The target is the large ribosomal subunit protein uL29 from Bacteroidota: MTIKETKEEIRGLDDAALATKIAEQQTALQRLKFSHAISQIENPSSIRDAKRMVARLKTEQTARQIAKSK

The starting binder is a nanobody, numbered sequentially along its chain: DVQLVESGGGLVQAGGSLRVSCAASGRTSSIYVTGWFRQAPGKEREFVAAIDLFLFRTYYADSVKGRFTISRDSAKNTVYLQMNSLKPEDTAVYYCAADLRVENLNPRRPENYNYWGQGTQVTVSS

A model of the two together, with the target as the first chain:
């Protein structure tokens, strides 16, 4: 997916859906780390990419909180 | 639960283009992977394309790379498959499928999908 498509996907989540997405992404990241520790997954870059996605989702959530306090 | 409804199938001449759609309803925020599969008469269901909202990646079967594009409109909860340069071999019933498990590591396997649409017929005439 392009950067623009990814941004549109994230912006399409309402506040409740965004919070749920963050929690689910973090749970899935933990599961992926566990799988890697047991059997060394073929694509370890997936862990880095998942971490980046969590960070981008949290950045959007923070931006929404700032907008509400103004 | 999730319901999936495909649309946009039809008859098109070889070399033509068609866009099929997969509209999702229900608990759509729980969908992490949407896939397109197709089945021609007398053949097994085969993978076409998938979009993954865990790693934000797209996947294509080798037979469709460069011709088909999967995309999503998040506002409509709809996944599209744009099919260009169509061939008679692309004739099939096209199914969309969804998986709610966030760690679906192989979106190419139909057994990894819990929800399926009813299918839409695509016919490519020579």
């Amino acid at each position: 997916m392009t950067i623009k498509e990814t941004k549109e996907e994230i912006r399409g989540l309402d506040d409740a859906a965004l919070a749920t997405k963050i929690a689910e992404q973090q749970t899935a990241l933990q599961r992926l780390k566990f799988s890697h520790a047991i059997s060394q997954i073929e694509n370890p870059s997936s862990i880095r990419d998942a971490k980046r996605m969590v960070a981008r989702l949290k950045t959007e959530q923070t931006a929404r909180q700032i907008a509400k306090s103004k | 639960d999730v319901q999936l409804v495909e649309s946009g199938g039809g008859l098109v001449q070889a070399g033509g283009s068609l866009r099929v759609s997969c509209a999702a309803s229900g608990r759509t925020s729980s969908i992490y992977v949407t896939g397109w599969f197709r089945q021609a008469p007398g053949k097994e269901r085969e993978f076409v394309a998938a979009i993954d909202l865990f790693l934000f990646r797209t996947y294509y079967a080798d037979s469709v790379k460069g011709r088909f594009t999967i995309s999503r409109d998040s506002a409509k909860n709809t996944v599209y498959l744009q099919m260009n340069s169509l061939k008679p071999e692309d004739t099939a019933v096209y199914y969309c499928a969804a998986d709610l498990r966030v760690e679906n590591l192989n979106p190419r396997r139909p057994e990894n999908y819990n929800y399926w649409g009813q299918g839409t017929q695509v016919t490519v005439s020579s």

All structures and outcomes here come from computational predictions of the binding interface, not from measurements.

In the model, does the binder edit F54S tighten or loosen the complex? It loosens it greatly, so the starting design remains the current lead. F54, in CDR2, rests against the target's helical residues Q25, A28 and A50, and its backbone hydrogen-bonds to Q25. The candidate cannot be placed reliably, but small, polar serine probably leaves this patch uncovered.

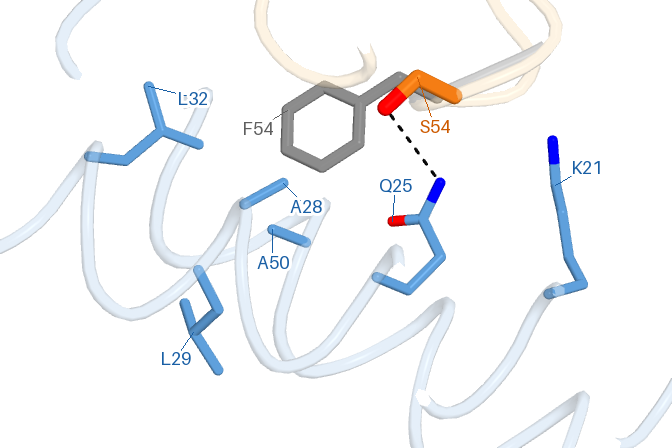
F54S near target Q25, A28 and A50, with the old side chain gray, the new one orange and target residues blue. Here and below, any dashes link polar atoms that lie close in one sampled model; a bond that most other predictions lack is treated as absent in the text.

What consequence does F54T have for predicted binding? It becomes weaker. Threonine offers a methyl group that serine lacks, yet probably falls well short of filling the ring's space. Its placement is also uncertain.

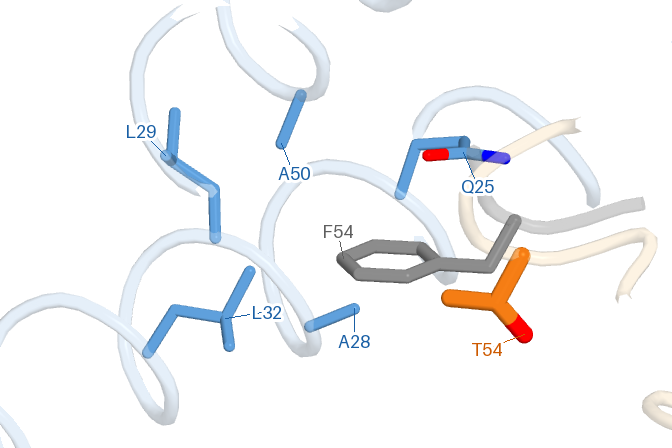
F54T beside target Q25, A28 and A50.

Do S29L and E103W undermine what the current lead does well in the model? No, the candidate keeps pace, though it is not adopted. In CDR1, L29 reaches the target's A17, where serine had no lasting contact. In CDR3, W103 lies against the target's R31 and L32 but gives up glutamate's salt bridge to R31. New nonpolar contact may offset the lost charge pair.

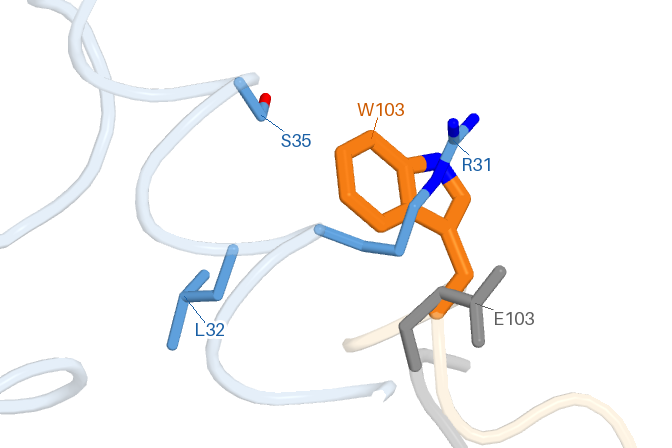
E103W with target R31, L32 and S35.

Does F54L tighten or loosen the modelled complex? It loosens it sharply. No dependable pose emerges, but since leucine is also hydrophobic, the target's surface around A28 and A50 seems to need something more, perhaps phenylalanine's broad, flat shape.

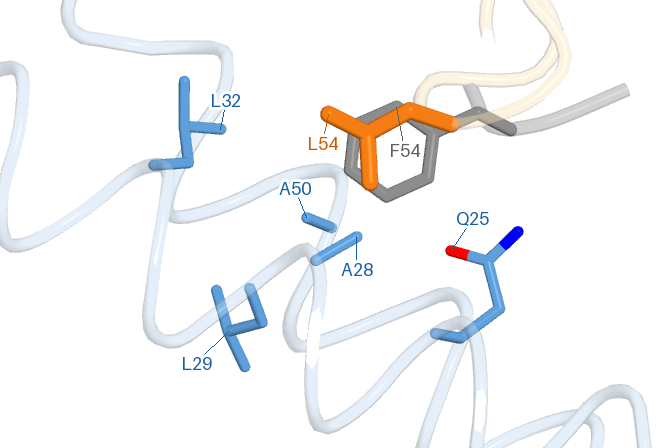
F54L near target Q25, A28 and A50.

How do Y32I and F56K affect predicted binding? It becomes much weaker. In CDR1, Y32 touches the target's K21 and hydrogen-bonds to E24, a bond isoleucine's side chain cannot make. In CDR2, F56 nestles among the target's M1, T6, E9 and M53, a partly greasy site that may suit lysine poorly. The new arrangement is unresolved, and either edit could be responsible.

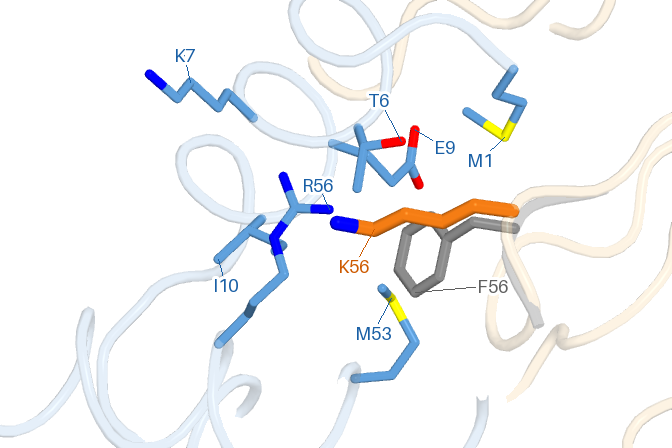
F56K, laid onto the earlier design's pose, near target M1, T6, E9 and M53.

Are F54W and L105I predicted to undermine the current lead? Yes, they set it back. Tryptophan enlarges the ring at 54, while isoleucine reshapes a CDR3 side chain that leans on the target's L32. Both stay hydrophobic, so shape may be the difficulty, though the model settles on no clear pose.

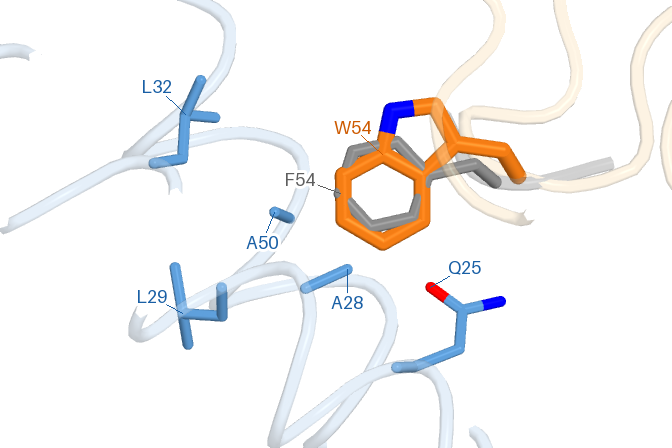
F54W beside target Q25, A28, L32 and A50.

Do Y32R and L55I tighten or loosen the computed complex? They loosen it. Arginine might in principle pair with the target's E24, but would also approach the positive K21. Isoleucine moves the branch point of a CDR2 side chain that fits against the target's S46, D49 and A50. Without a trustworthy pose, both explanations remain guesses.

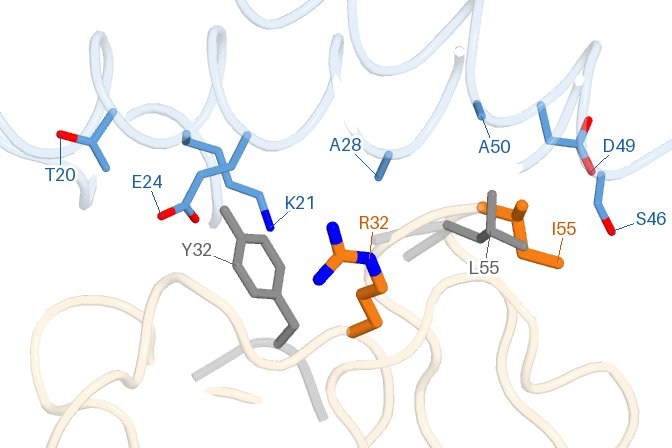
L55I and Y32R with target K21, E24, S46, D49 and A50.

What do L53Q and L105A do to predicted binding? It becomes far weaker. L53, in CDR2, contacts the target's M1 and E9, and its backbone hydrogen-bonds to K21. Glutamine makes that position polar, while alanine shortens the side chain that met the target's L32. Either could cost hydrophobic contact, but the candidate's position is uncertain.

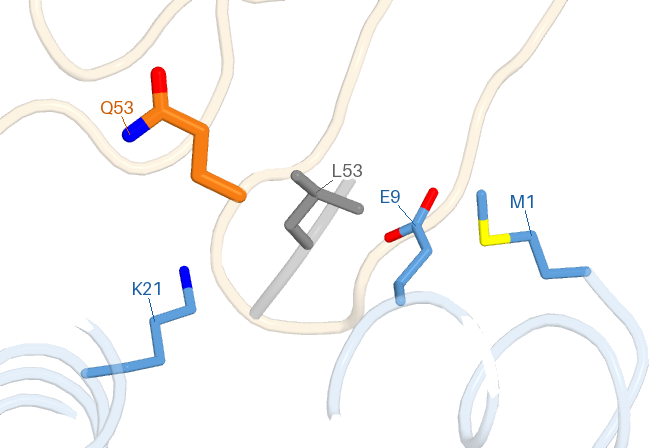
L53Q near target M1, E9 and K21.

Does F54W alone undermine the current lead in the model? Yes, it does. W54 keeps the backbone bond to the target's Q25, touches A28 and reaches L32, but no longer rests on Q25 or A50. The binder's L53 also loses its backbone bond to the target's K21. The larger ring apparently sits differently and disturbs its neighbor.

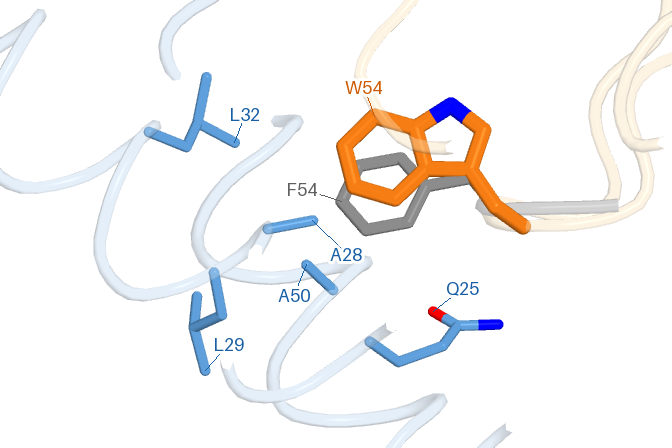
F54W among target Q25, A28, L32 and A50.

Is F56N predicted to tighten or loosen the complex? It loosens it considerably. The candidate has no reliable placement, but short, polar asparagine is unlikely to replace a ring's contact with the target's M1 and M53. This isolated edit suggests that position 56 is an anchor.

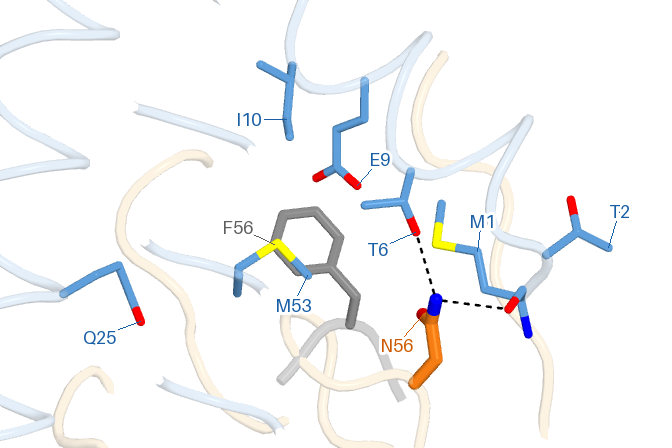
F56N with target M1, T6, E9 and M53.

What consequence do D52N and V102I have for modelled binding? It becomes weaker. D52, in CDR2, only grazes the target's M1, so removing its charge might act through loop shape. V102, in CDR3, meets the target's A28, where a bulkier residue might be crowded. The pose is too doubtful to check either idea.

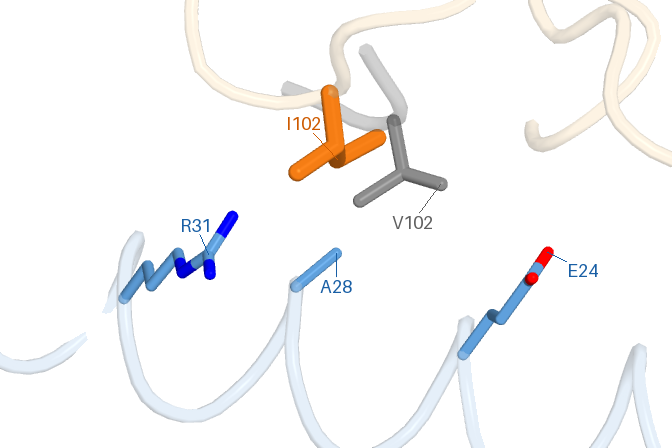
V102I, laid onto the earlier design's pose, near target E24, A28 and R31.

Are D52N and F54W expected to undermine the current lead? Yes, severely. No convincing pose is found, but the loss exceeds that from F54W alone. In this setting D52N therefore seems to add a cost, perhaps because aspartate helps hold CDR2 in shape.

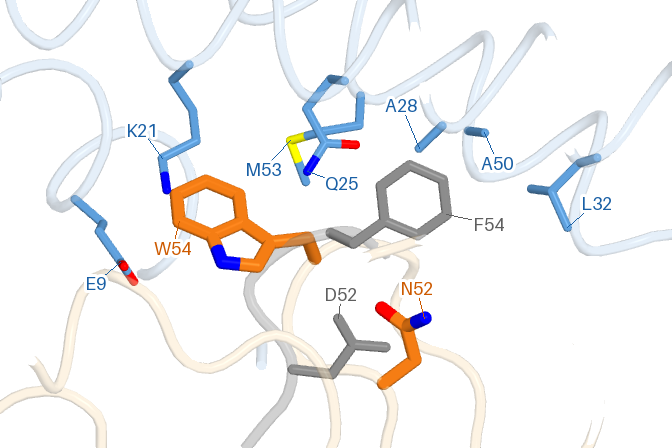
F54W and D52N with target K21, Q25, A28 and A50.

In the model, do F56Y and R101N tighten or loosen the complex? They tighten it, and this candidate becomes the current lead. Y56 retains the ring's contacts with the target's M1, T6, E9 and M53 and adds I10 and K21. Tyrosine plausibly suits this mix of nonpolar and charged neighbors. Position 101, in CDR3, makes no lasting target contact before or after. Elsewhere, the binder's R109 gains a salt bridge to the target's E42, while Y32 loses its hydrogen bond to E24. The two edits' contributions cannot be separated.

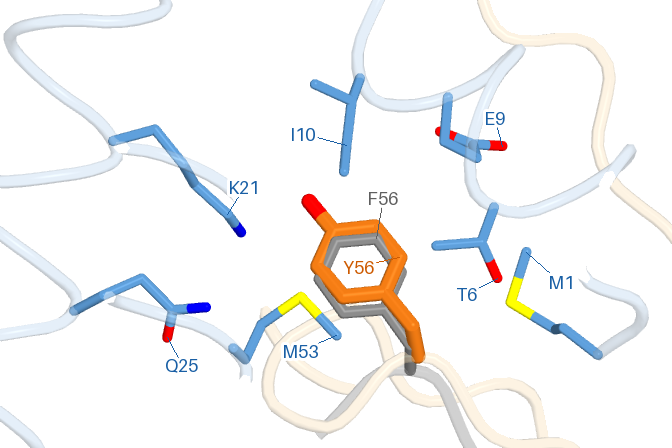
F56Y among target M1, T6, E9, I10, K21 and M53.

What does D99N do to predicted binding? It becomes stronger, and the edit is carried forward. Neither aspartate nor asparagine at this CDR3 position stays in touch with the target, so contacts do not explain the gain. Removing the charge may influence the loop's conformation.

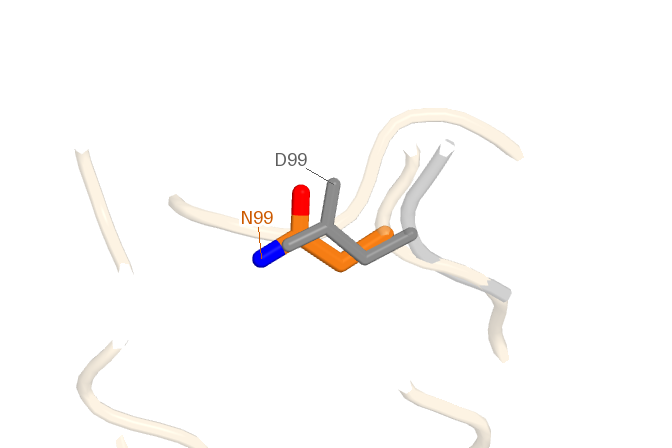
D99N, with no target residue close enough to be drawn.

Do S30R and Y32L undermine the current lead's modelled hold on the target? No, they build on it, and both are kept. In CDR1, S30 had no regular partner, whereas the long, positive R30 forms a salt bridge with the target's E24. Y32, by now resting on the target's A28, gives way to a leucine that only brushes it. The binder's F54 gains contact with the target's L29, framework R72 settles against E9, and framework S74 hydrogen-bonds to the backbone of G12. The binder's N106 loses a hydrogen bond to the target's E42. The new salt bridge is a plausible contributor, but neither edit is tested alone.

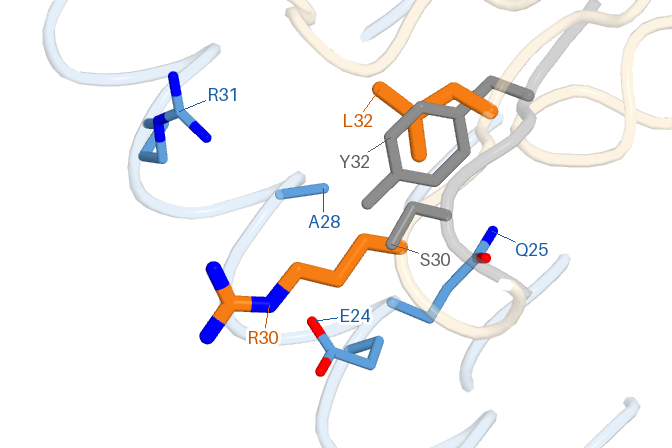
Y32L and S30R near target E24, Q25, A28 and R31.

Do D52G and R57K tighten or loosen the predicted complex? They loosen it greatly. R57, in CDR2, forms a salt bridge with the target's D49. Lysine keeps the charge but has less reach and fewer hydrogen-bond donors, while glycine at 52 could make the loop floppier. With the pose in doubt, the cause stays open.

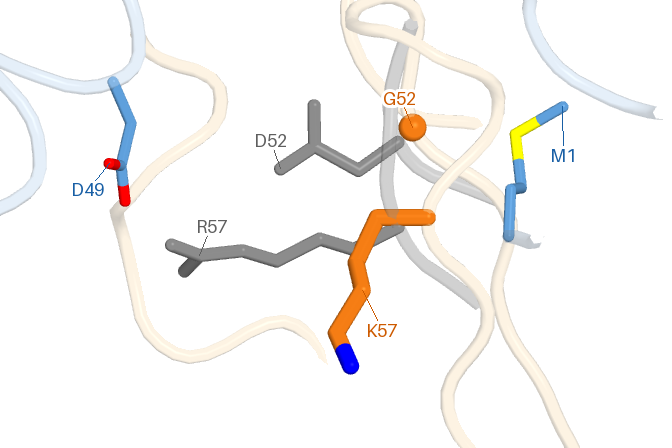
R57K and D52G, laid onto the earlier design's pose, with target M1 and D49.

What consequence do Y56F and V102I have for computed binding? It becomes weaker, and the current lead stands. F56 touches the same target residues as Y56, including I10 and K21, and I102 meets the target's A28, R31 and L32 just as V102 does. The contacts thus leave the loss unexplained, though the missing hydroxyl or the added bulk could matter.

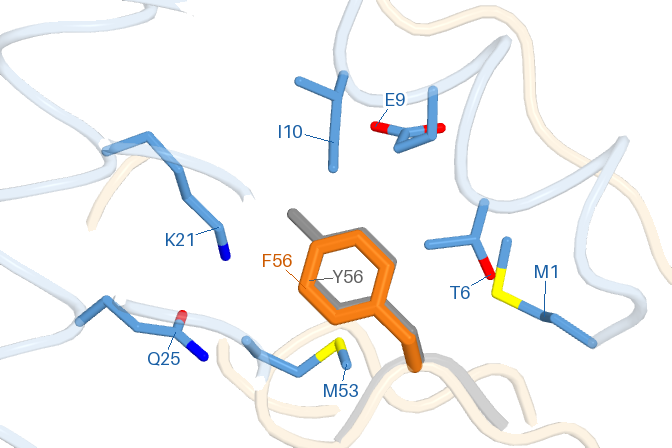
Y56F among target M1, T6, E9, I10, K21 and M53.

The best design carries S30R, Y32L, F56Y, D99N and R101N. It is predicted to bind far better than the starting nanobody, with a confidently modelled interface: DVQLVESGGGLVQAGGSLRVSCAASGRTSRILVTGWFRQAPGKEREFVAAIDLFLYRTYYADSVKGRFTISRDSAKNTVYLQMNSLKPEDTAVYYCAANLNVENLNPRRPENYNYWGQGTQVTVSS

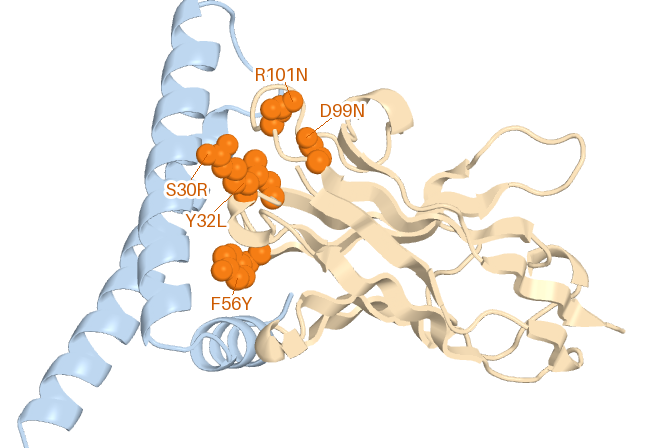
The whole final complex, with the target pale blue, the binder pale orange and side chains that differ from the start as orange spheres.

Against this target, the predictions favor a hydrophobic CDR2 with two aromatic anchors. Binder position 54 does best with phenylalanine, covering the target's Q25, A28, L29, L32 and A50. Position 56 favors a ring, tyrosine in the best design, against the target's M1, T6, E9, I10, K21 and M53. The binder's I51, L53 and L55 extend this surface, with backbone bonds from 53 and 54 to the target's K21 and Q25, while V102 meets the target's A28, R31 and L32.

Around that core, the favored design pairs complementary charges: binder R30 with target E24, R57 with D49, R72 with E9, and E103 with R31, although this last pair appears exchangeable for nonpolar contact. Away from the interface, neutral asparagine is preferred to aspartate at binder position 99.

The predictions argue against smaller residues or tryptophan at 54, and against a polar, nonaromatic replacement at 56. They also suggest leaving D52, L53, L55, R57, V102 and L105 alone, though that evidence comes only from paired edits.